# A nanobody against dynein light chain

The target is a dynein light chain from Oligohymenophorea: MNHEPEVKATDMEEDMIKRVKEIAINAVKEYKQEKQIAHYIKYEFDKIDGYGWNCIVGRNFGSHIIHQTKKYIFFKINELCLLLWKA

The starting binder is a nanobody of 118 residues: EVQLVESGGGVVQPGGSLRLSCAASGFTVSSKNMYWYRQAAGIERELIATIMTTGFTIYVDSVKGRFTISRDNSENTMYLQMNSLRAEDTGLYYCARRRGPDYDGDYWGQGTLVTVSS

This is the structural model for those sequences.
Amino acid sequence: MNHEPEVKATDMEEDMIKRVKEIAINAVKEYKQEKQIAHYIKYEFDKIDGYGWNCIVGRNFGSHIIHQTKKYIFFKINELCLLLWKA
Amino acid sequence: EVQLVESGGGVVQPGGSLRLSCAASGFTVSSKNMYWYRQAAGIERELIATIMTTGFTIYVDSVKGRFTISRDNSENTMYLQMNSLRAEDTGLYYCARRRGPDYDGDYWGQGTLVTVSS
């Protein structure tokens, strides 16, 4: 059972946020390992919006990253924290 | 061997409709995420629609509401229904299976030409 993704921080526009949510929901339905979830999301965004996407999936982590304008989102699905950005 | 063959392109007036087909062989069309791209003259290929293994669909803004991606597993074929066509939709349309976490290799069809002109 998966809750709707909860956006914690982003500079993305609403249409991109919707794509993130749907792709992430599909990722957690198909994969259980955090590495596989991150891999799925990163590669799907590379296809949609060009190369250079990065994704971290985990339960507790800090981050400090550089990202392109409007290409950053931090969100949660249940206990998973997901960070997606394009450098 | 994986093969993708597009068909259904043609000449159509603005406002018209076309349905493109992508016949797949060497794999089951629903087992992979599948993509439609288009390429206008002098421009790089542009992703326009995605259908994921789960059935979830994604469209770029320029085609939302006008184009619909779908698939028919009994025919092992993916479709792109294109409505309300515009001159800027003119181009060579490709279907693709792109690499993912569990497999490598990109497979492209040879393309089908869509021309929208008066």
């Amino acid at each position: 059972m998966n809750h709707e993704p909860e956006v914690k921080a982003t500079d993305m526009e609403e249409d991109m946020i919707k794509r993130v949510k749907e792709i992430a929901i599909n990722a957690v339905k198909e994969y259980k390992q955090e590495k596989q979830i991150a891999h799925y999301i990163k590669y799907e965004f590379d296809k949609i919006d060009g190369y250079g996407w990065n994704c971290i999936v985990g339960r507790n982590f800090g981050s400090h990253i550089i990202h392109q304008t409007k290409k950053y989102i931090f969100f949660k699905i249940n206990e998973l924290c997901l960070l997606l950005w394009k450098a | 061997e994986v093969q993708l063959v597009e068909s259904g392109g043609g000449v159509v007036q603005p406002g018209g409709s076309l349905r493109l087909s992508c016949a797949a062989s060497g794999f089951t069309v629903s087992s992979k995420n599948m993509y439609w791209y288009r390429q206008a003259a002098g421009i790089e290929r542009e992703l326009i629609a995605t259908i994921m293994t789960t059935g979830f669909t994604i469209y770029v803004d320029s085609v939302k509401g006008r184009f619909t991606i779908s698939r028919d597993n009994s025919e092992n074929t993916m479709y792109l229904q294109m409505n309300s066509l515009r001159a800027e939709d003119t181009g060579l349309y490709y279907c693709a299976r792109r690499r993912g976490p569990d497999y490598d290799g990109d497979y492209w069809g040879q393309g089908t030409l869509v021309t929208v002109s008066s």

The site is mostly helical. The binder's CDR2 loop lies along target Arg19, Glu22, Asn26 and Tyr40, CDR1 faces target Glu44 and Lys47, and CDR3 reaches target Tyr31, His39, Tyr40 and Lys47. The framework meets target Asp15 and Ile48. Numbering runs sequentially along each chain and follows no antibody scheme.

Every structure here is modelled, and every verdict on binding is a computed prediction, not a measurement. Swaps are always made in the binder, on the best design so far, called the current lead.

## The CDR loops along the helices

Suppose Lys32 to Arg, Met52 to Ser and Thr53 to Ser are introduced. Lys32 has no lasting contact, Met52 rests against target Asn26 and Tyr40, and Thr53 grazes target Glu30. What happens to binding?

It is predicted to weaken, and the starting design remains the current lead. The mutant cannot be placed reliably on the target. Serine may be too small to cover the surface that methionine does, though the swaps cannot be judged separately.

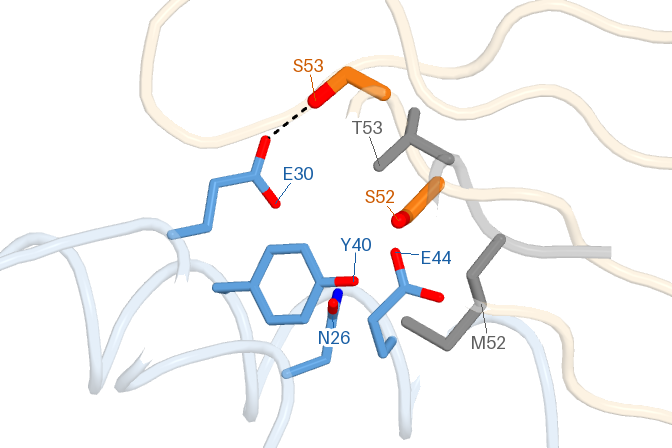
Met52 to Ser and Thr53 to Ser near target Asn26, Glu30, Tyr40 and Glu44, with old side chains gray, new ones orange and target residues blue. Dashes in these pictures mark polar contacts in a single prediction; the text goes by what most predictions agree on, which may be fewer bonds.

Is the interaction likely to be reinforced by Asn33 to Met with Pro101 to Glu? Asn33 hydrogen-bonds to target Glu44, and Pro101 lies against target His39 and Tyr40.

No, it is expected to be undermined. No dependable binding arrangement emerges. Methionine cannot reproduce the amide's hydrogen bond, which may account for part of the loss.

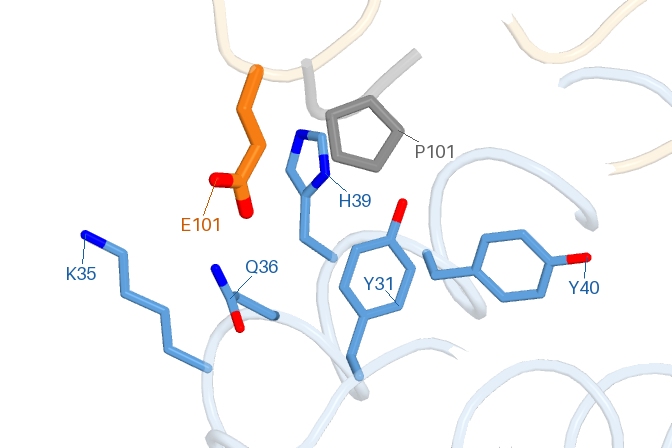
Pro101 to Glu among target Tyr31, Lys35, Gln36, His39 and Tyr40.

Do Tyr35 to Trp, Phe56 to Lys and Gly100 to Asp together favour or disfavour binding? Tyr35 hydrogen-bonds to target Glu44 and Lys47, Phe56 leans on target Glu22, and Gly100 has no regular partner.

They are predicted to disfavour it, and the mutant's placement is uncertain. Tryptophan is bulkier than tyrosine and lacks its hydroxyl, so it may fit poorly beside the target's charged pair.

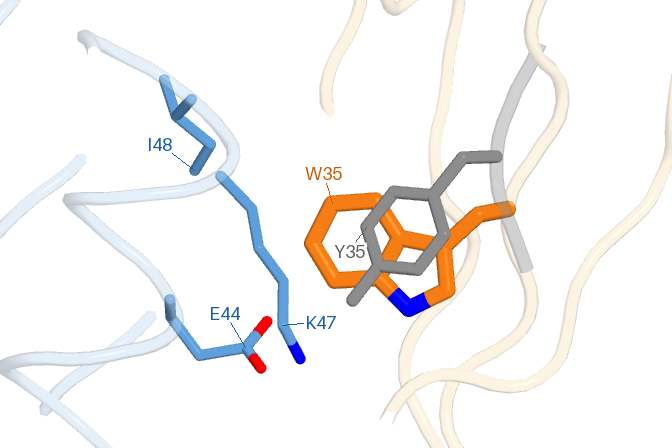
Tyr35 to Trp beside target Glu44, Lys47 and Ile48.

Suppose the swaps are Phe56 to Leu, Tyr59 to Arg and Asp102 to Ala. Phe56 touches target Glu22, the backbone of Tyr59 hydrogen-bonds to target Arg19, and Asp102 bonds to target Tyr31. How does binding respond?

It is expected to weaken. There is no trustworthy structure to inspect, but an arginine placed near target Arg19 could be repelled, and alanine has no side-chain group to accept a hydrogen bond.

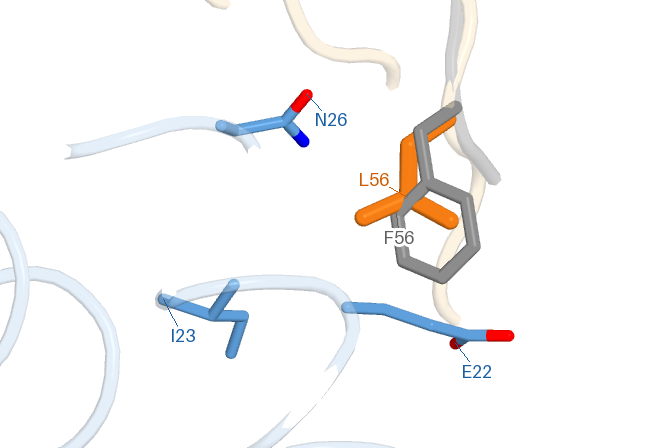
Phe56 to Leu near target Glu22, Ile23 and Asn26.

Tyr35 hydrogen-bonds to target Glu44 and Lys47, as Thr54 does to target Asn26. Are Tyr35 to Leu and Thr54 to Val likely to strengthen the interaction?

No, the prediction is weaker binding, with no settled arrangement. Both swaps remove a hydroxyl, which plausibly leaves polar target groups facing hydrocarbon with nothing to bond to.

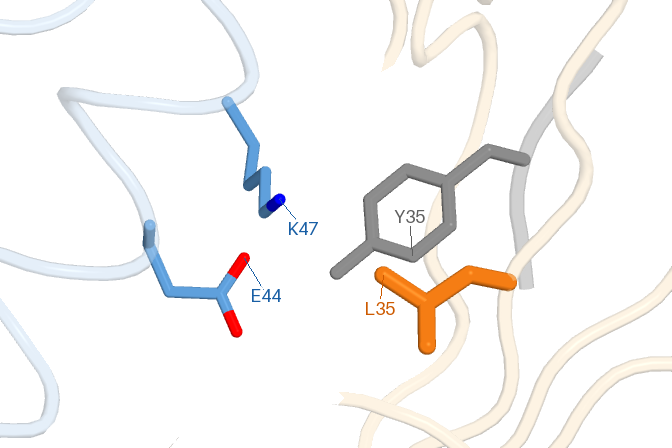
Tyr35 to Leu beside target Glu44 and Lys47.

Does Phe56 to Lys with Tyr59 to Gln help or hinder binding? The Phe56 ring sits against target Glu22, and Tyr59 meets target Arg19 through its backbone.

The pair is computed to hinder it, and the new contacts cannot be read with confidence. Lysine near a glutamate looks attractive, but an exposed charge pair may not repay the loss of a broad ring.

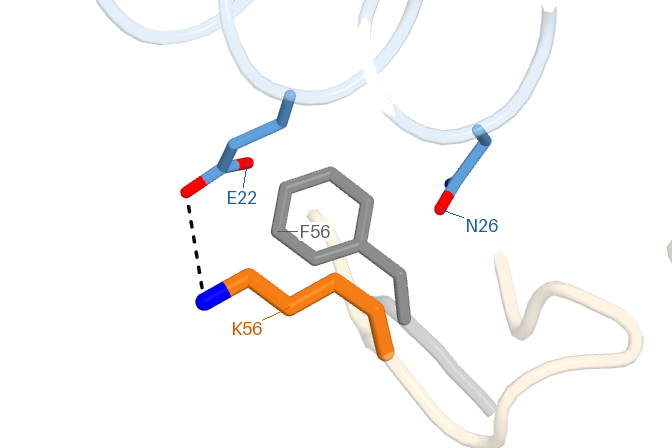
Phe56 to Lys near target Glu22 and Asn26.

Suppose a mutant carries Asn33 to His, Tyr35 to Thr and Tyr59 to Leu. Asn33 and Tyr35 share target Glu44, Tyr35 also holds target Lys47, and the Tyr59 backbone bonds to target Arg19. What becomes of binding?

It is predicted to decline, and the binder finds no clear position. Threonine keeps a hydroxyl, but probably holds it too close to the backbone to reach tyrosine's partners.

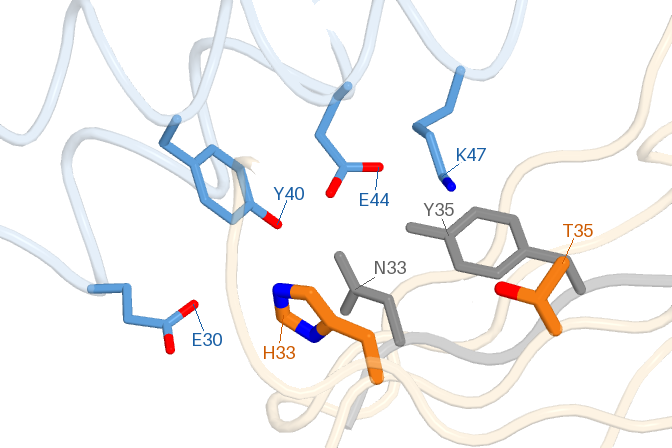
Asn33 to His and Tyr35 to Thr near target Glu30, Tyr40, Glu44 and Lys47.

Is the interaction likely to be reinforced by Met52 to Thr and Ile58 to Thr? Met52 covers target Asn26 and Tyr40, while Ile58 lies along target Arg19.

No, it is expected to suffer. The modelled complex is unreliable, but both replacements are smaller and more polar, suggesting that CDR2 needs some nonpolar bulk here.

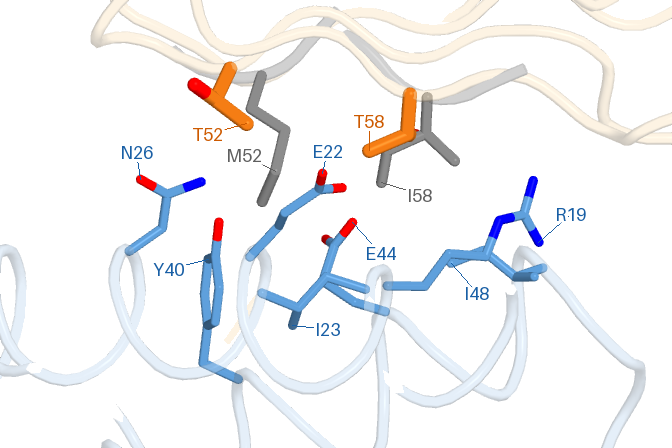
Met52 to Thr and Ile58 to Thr among target Arg19, Glu22, Ile23, Asn26, Tyr40, Glu44 and Ile48.

## CDR3 and its neighbouring loops

Pro101 rests on target His39 and Tyr40, and Asp102 hydrogen-bonds to target Tyr31. Does Pro101 to Gly with Asp102 to Arg favour or disfavour binding?

It does neither appreciably in the prediction, so the current lead stays. Gly101 only brushes target Tyr31 and His39. Arg102 settles against target His39 but nears the positive charge of target Lys35, so gains and losses may roughly cancel.

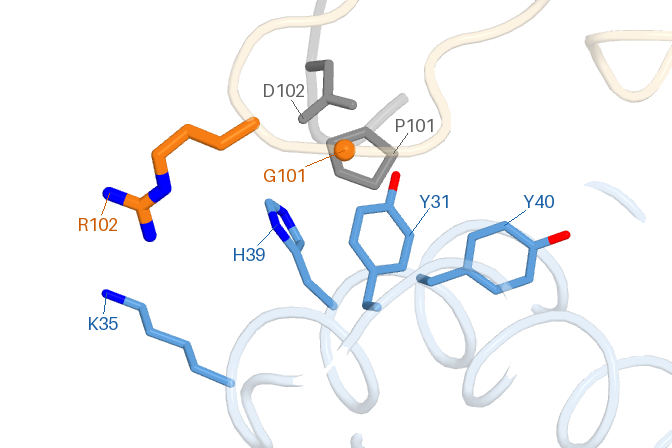
Pro101 to Gly and Asp102 to Arg near target Tyr31, Lys35, His39 and Tyr40.

Suppose Asn33 to Gly and Tyr35 to Val are made. Both original residues hydrogen-bond to target Glu44, and Tyr35 also engages target Lys47. What happens to binding?

It is computed to weaken, with no convincing fit to the target. Neither replacement can form side-chain hydrogen bonds, so CDR1 presumably loses its polar attachment.

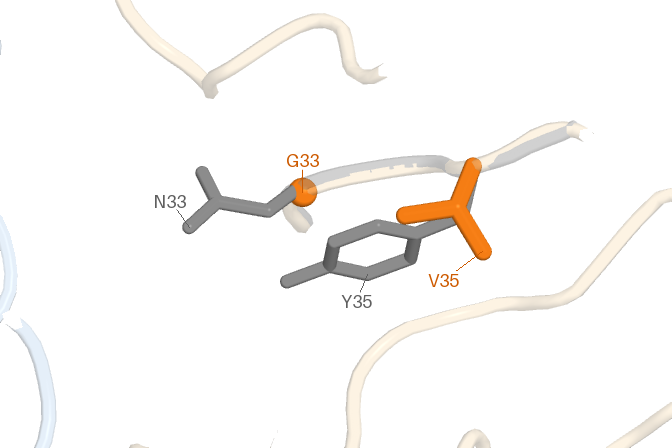
Tyr35 to Val and Asn33 to Gly, with the old binder laid onto the new pose and no target residue close enough to draw.

Are Ile58 to Val and Asp102 to Arg likely to tighten the interaction? Ile58 contacts target Arg19, and Asp102 bonds to target Tyr31.

No, they are predicted to loosen it, leaving the binding geometry unresolved. Arg102 is tolerated alongside Gly101, which casts suspicion on the shorter valine, although arginine may behave differently next to proline.

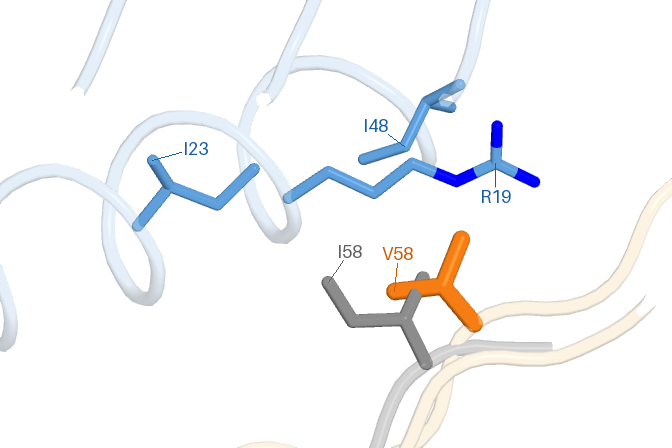
Ile58 to Val beside target Arg19, Ile23 and Ile48.

Does Arg98 to Lys with Gly100 to Asn work for or against binding? Arg98 lies against target Lys47, while Gly100 makes no persistent contact.

It is expected to work against it, and no reliable complex results. Lysine keeps a positive charge near target Lys47, and losing glycine may strain the loop, but the contacts do not settle the cause.

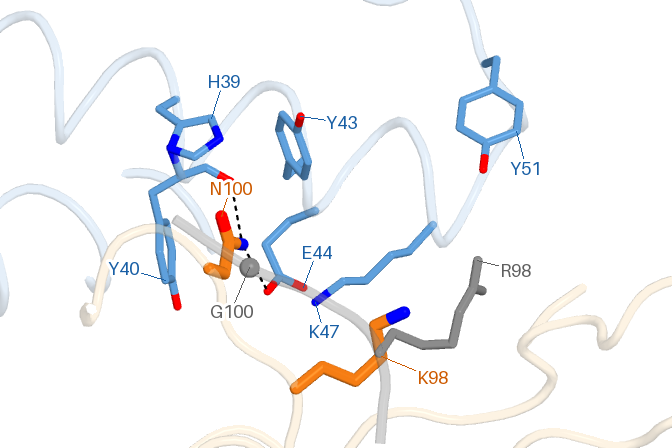
Gly100 to Asn and Arg98 to Lys near target His39, Tyr40, Tyr43, Glu44, Lys47 and Tyr51.

## Around target Asn26, Tyr40 and Glu44

Suppose Asn33 to Lys, Phe56 to Asn and Pro101 to Ala are combined. Asn33 bonds to target Glu44, Phe56 touches target Glu22, and Pro101 meets target His39 and Tyr40. How does binding change?

It is predicted to weaken, and the mutant's position is in doubt. Any attraction between Lys33 and target Glu44 may be outweighed by poor fit or by the loss of both rings.

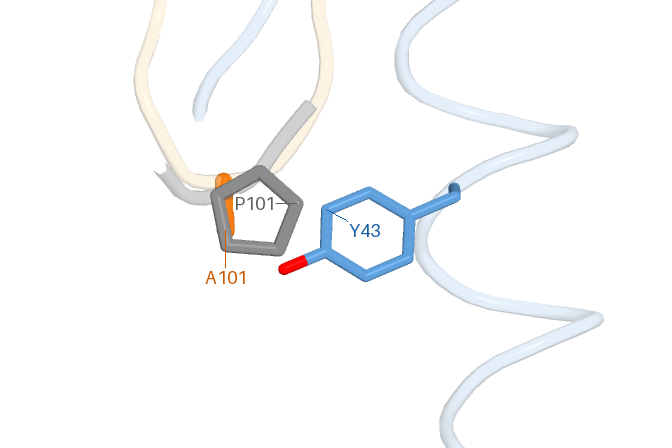
Pro101 to Ala near target Tyr43, with the old binder laid onto the new pose.

Is the interaction likely to be reinforced by Met52 to Leu and Arg98 to His? Met52 rests on target Asn26 and Tyr40, and Arg98 on target Lys47.

Yes, it is predicted to be reinforced, and this mutant becomes the current lead. Leu52 nestles against target Glu22, Ile23 and Asn26, and His98 against target Tyr40 and Tyr43. Binder Asn33 and Tyr37 gain hydrogen bonds to target Asn26 and Lys47 respectively, and Phe56 reaches target Lys18. Binder Tyr35 and Arg99 lose their bonds to target Lys47, as does Tyr59 to target Arg19.

Unlike serine or threonine, leucine preserves nonpolar bulk. Unlike lysine, a mostly neutral histidine removes positive charge near target Lys47. Either could explain the gain.

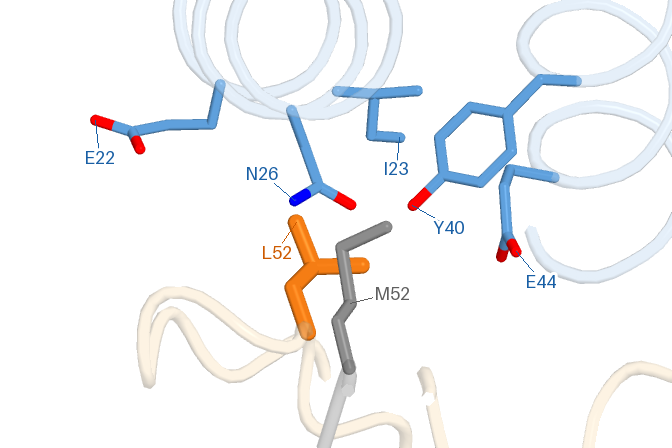
Met52 to Leu among target Glu22, Ile23, Asn26, Tyr40 and Glu44.

Asn33 now hydrogen-bonds to target Asn26, Tyr40 and Glu44, while Thr57 has no consistent contact. Do Asn33 to Gln and Thr57 to Ile favour or disfavour binding?

They are predicted to favour it strongly, and both pass into the current lead. Gln33 bonds to target Tyr40 and Glu44 and also presses against that tyrosine, while Ile57 finds no lasting partner. The bonds from Tyr35 to target Lys47 and from Tyr59 to target Arg19 return, and binder Asp61 forms a salt bridge with that arginine. Some contacts lapse, including binder Tyr37 with target Lys47.

Glutamine alone among the replacements at 33 keeps the amide, and its longer reach may seat CDR1 better. An indirect contribution from Ile57 remains possible.

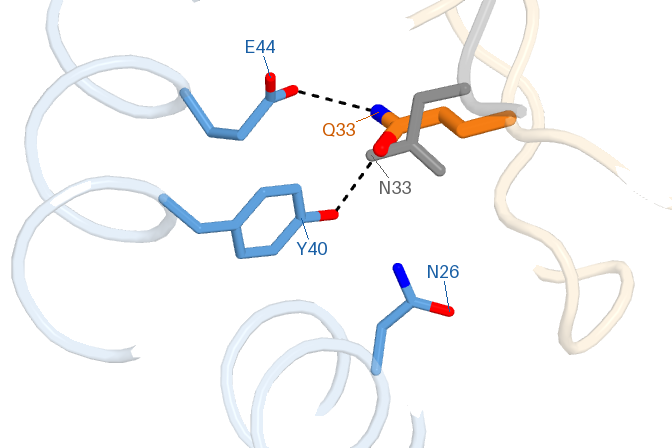
Asn33 to Gln beside target Asn26, Tyr40 and Glu44.

## The edges of the interface

Suppose Phe56 to Asp and Pro101 to Ser are introduced. In the current lead, Phe56 spans target Lys18 and Glu22, and Pro101 lies against target Tyr31 and Gln36. What happens to binding?

It is expected to weaken greatly, so the mutant is dropped. Asp56 still touches target Glu22, bringing negative charges together, and Ser101 has no stable contact. Binder His98 and Asp102 lose hydrogen bonds to target Tyr31 and Gln36 respectively. Repulsion and a looser CDR3 could both contribute.

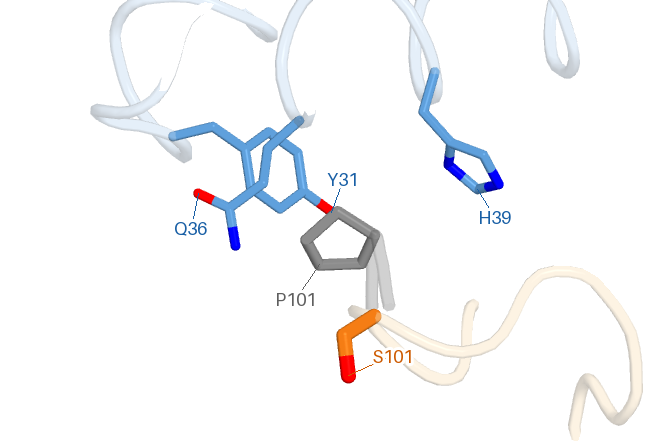
Pro101 to Ser near target Tyr31, Gln36 and His39.

Are Lys32 to Arg, Thr53 to Ile and Gly105 to Asp likely to strengthen the interaction? Only Thr53 has steady contacts, hydrogen-bonding to target Asn26 and Glu30.

Yes, modelled binding improves, and this mutant becomes the current lead. Ile53 bonds to target Asn26 through its backbone, while Arg32 and Asp105 have no regular partners. Binder Thr54 gains packing against target Lys29, and Tyr35 loses its packing against target Lys47. The hydroxyl at 53 appears dispensable, but the contacts do not clearly explain the gain.

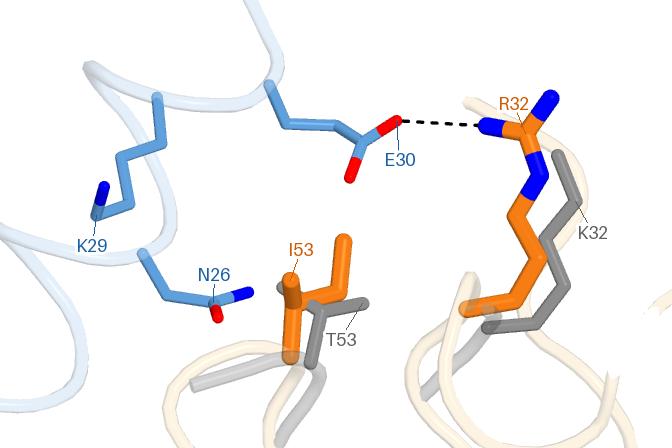
Thr53 to Ile and Lys32 to Arg with target Asn26, Lys29 and Glu30.

Does Tyr59 to Glu with Asp106 to Ser help or hinder binding? The Tyr59 backbone bonds to target Arg19, and Asp106 forms a salt bridge with target Lys47.

The pair is predicted to hinder it and is not kept. Glu59 only skims target Arg19 despite their opposite charges, Ser106 loses steady contact, and binder Asp61 no longer pairs with that arginine. The lost salt bridges are a plausible cause.

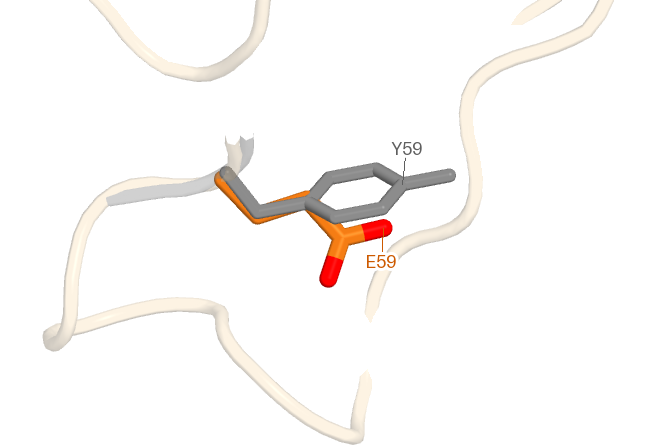
Tyr59 to Glu, with no target residue close enough to draw.

Suppose Phe56 to Asp comes with Pro101 to Thr. Phe56 covers target Lys18 and Glu22, and Pro101 fits against target Tyr31, Gln36 and His39. What becomes of binding?

It is predicted to fall sharply, and the current lead stands. The mutant has no credible placement. Both large losses share Asp56, but both also remove Pro101, so neither position can take the blame alone.

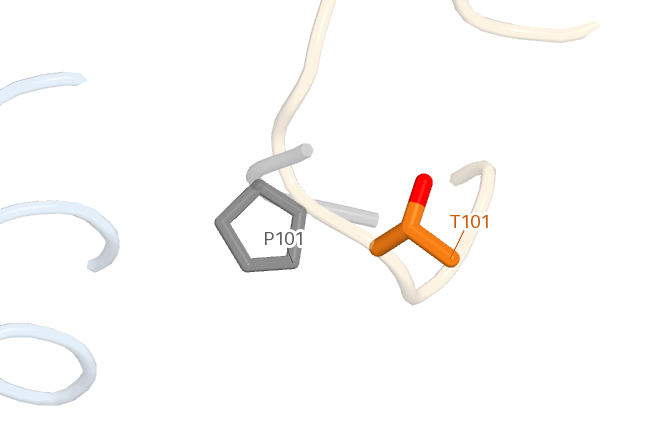
Pro101 to Thr, with the old binder laid onto the new pose and no target residue close enough to draw.

## The whole interface

The best design carries Lys32 to Arg, Asn33 to Gln, Met52 to Leu, Thr53 to Ile, Thr57 to Ile, Arg98 to His and Gly105 to Asp. It is predicted to bind far better than the start, and its interface is modelled with confidence.

Its sequence is: EVQLVESGGGVVQPGGSLRLSCAASGFTVSSRQMYWYRQAAGIERELIATILITGFIIYVDSVKGRFTISRDNSENTMYLQMNSLRAEDTGLYYCARHRGPDYDDDYWGQGTLVTVSS

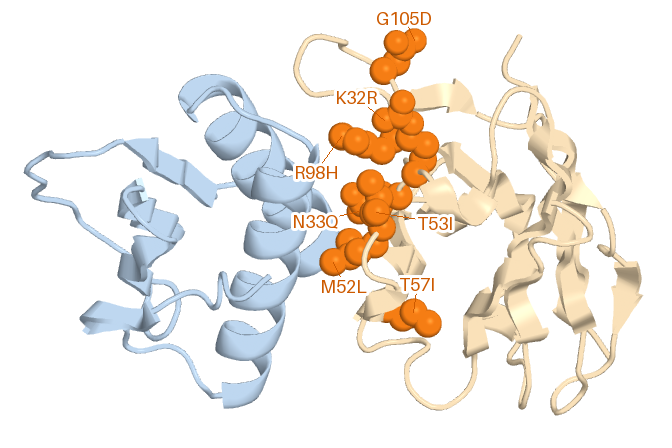
The whole final complex, with the target pale blue, the binder pale orange and side chains that differ from the start as orange spheres.

In CDR1, the predictions favour polar side chains with reach: glutamine at 33 for target Tyr40 and Glu44, and tyrosine at 35 for target Glu44 and Lys47. In CDR2 they favour nonpolar bulk, with Leu52 and Ile58 against target Ile23 and Phe56 across target Lys18 and Glu22. Binder positions 53 and 59 bond through their backbones.

In CDR3, the favoured design sets His98 against target Tyr31 and Tyr40, and Pro101 against target Tyr31, Gln36 and His39. Complementary charges complete the interface, pairing binder Asp61, Lys64 and Asp106 with target Arg19, Asp15 and Lys47 respectively.

The predictions discourage losing the amide at 33 or the tyrosine at 35, shrinking 52 or 58, and removing the acid at 106. They weigh most heavily against aspartate at 56 combined with loss of Pro101. Because every mutant carries several swaps, each preference at a single position remains an inference.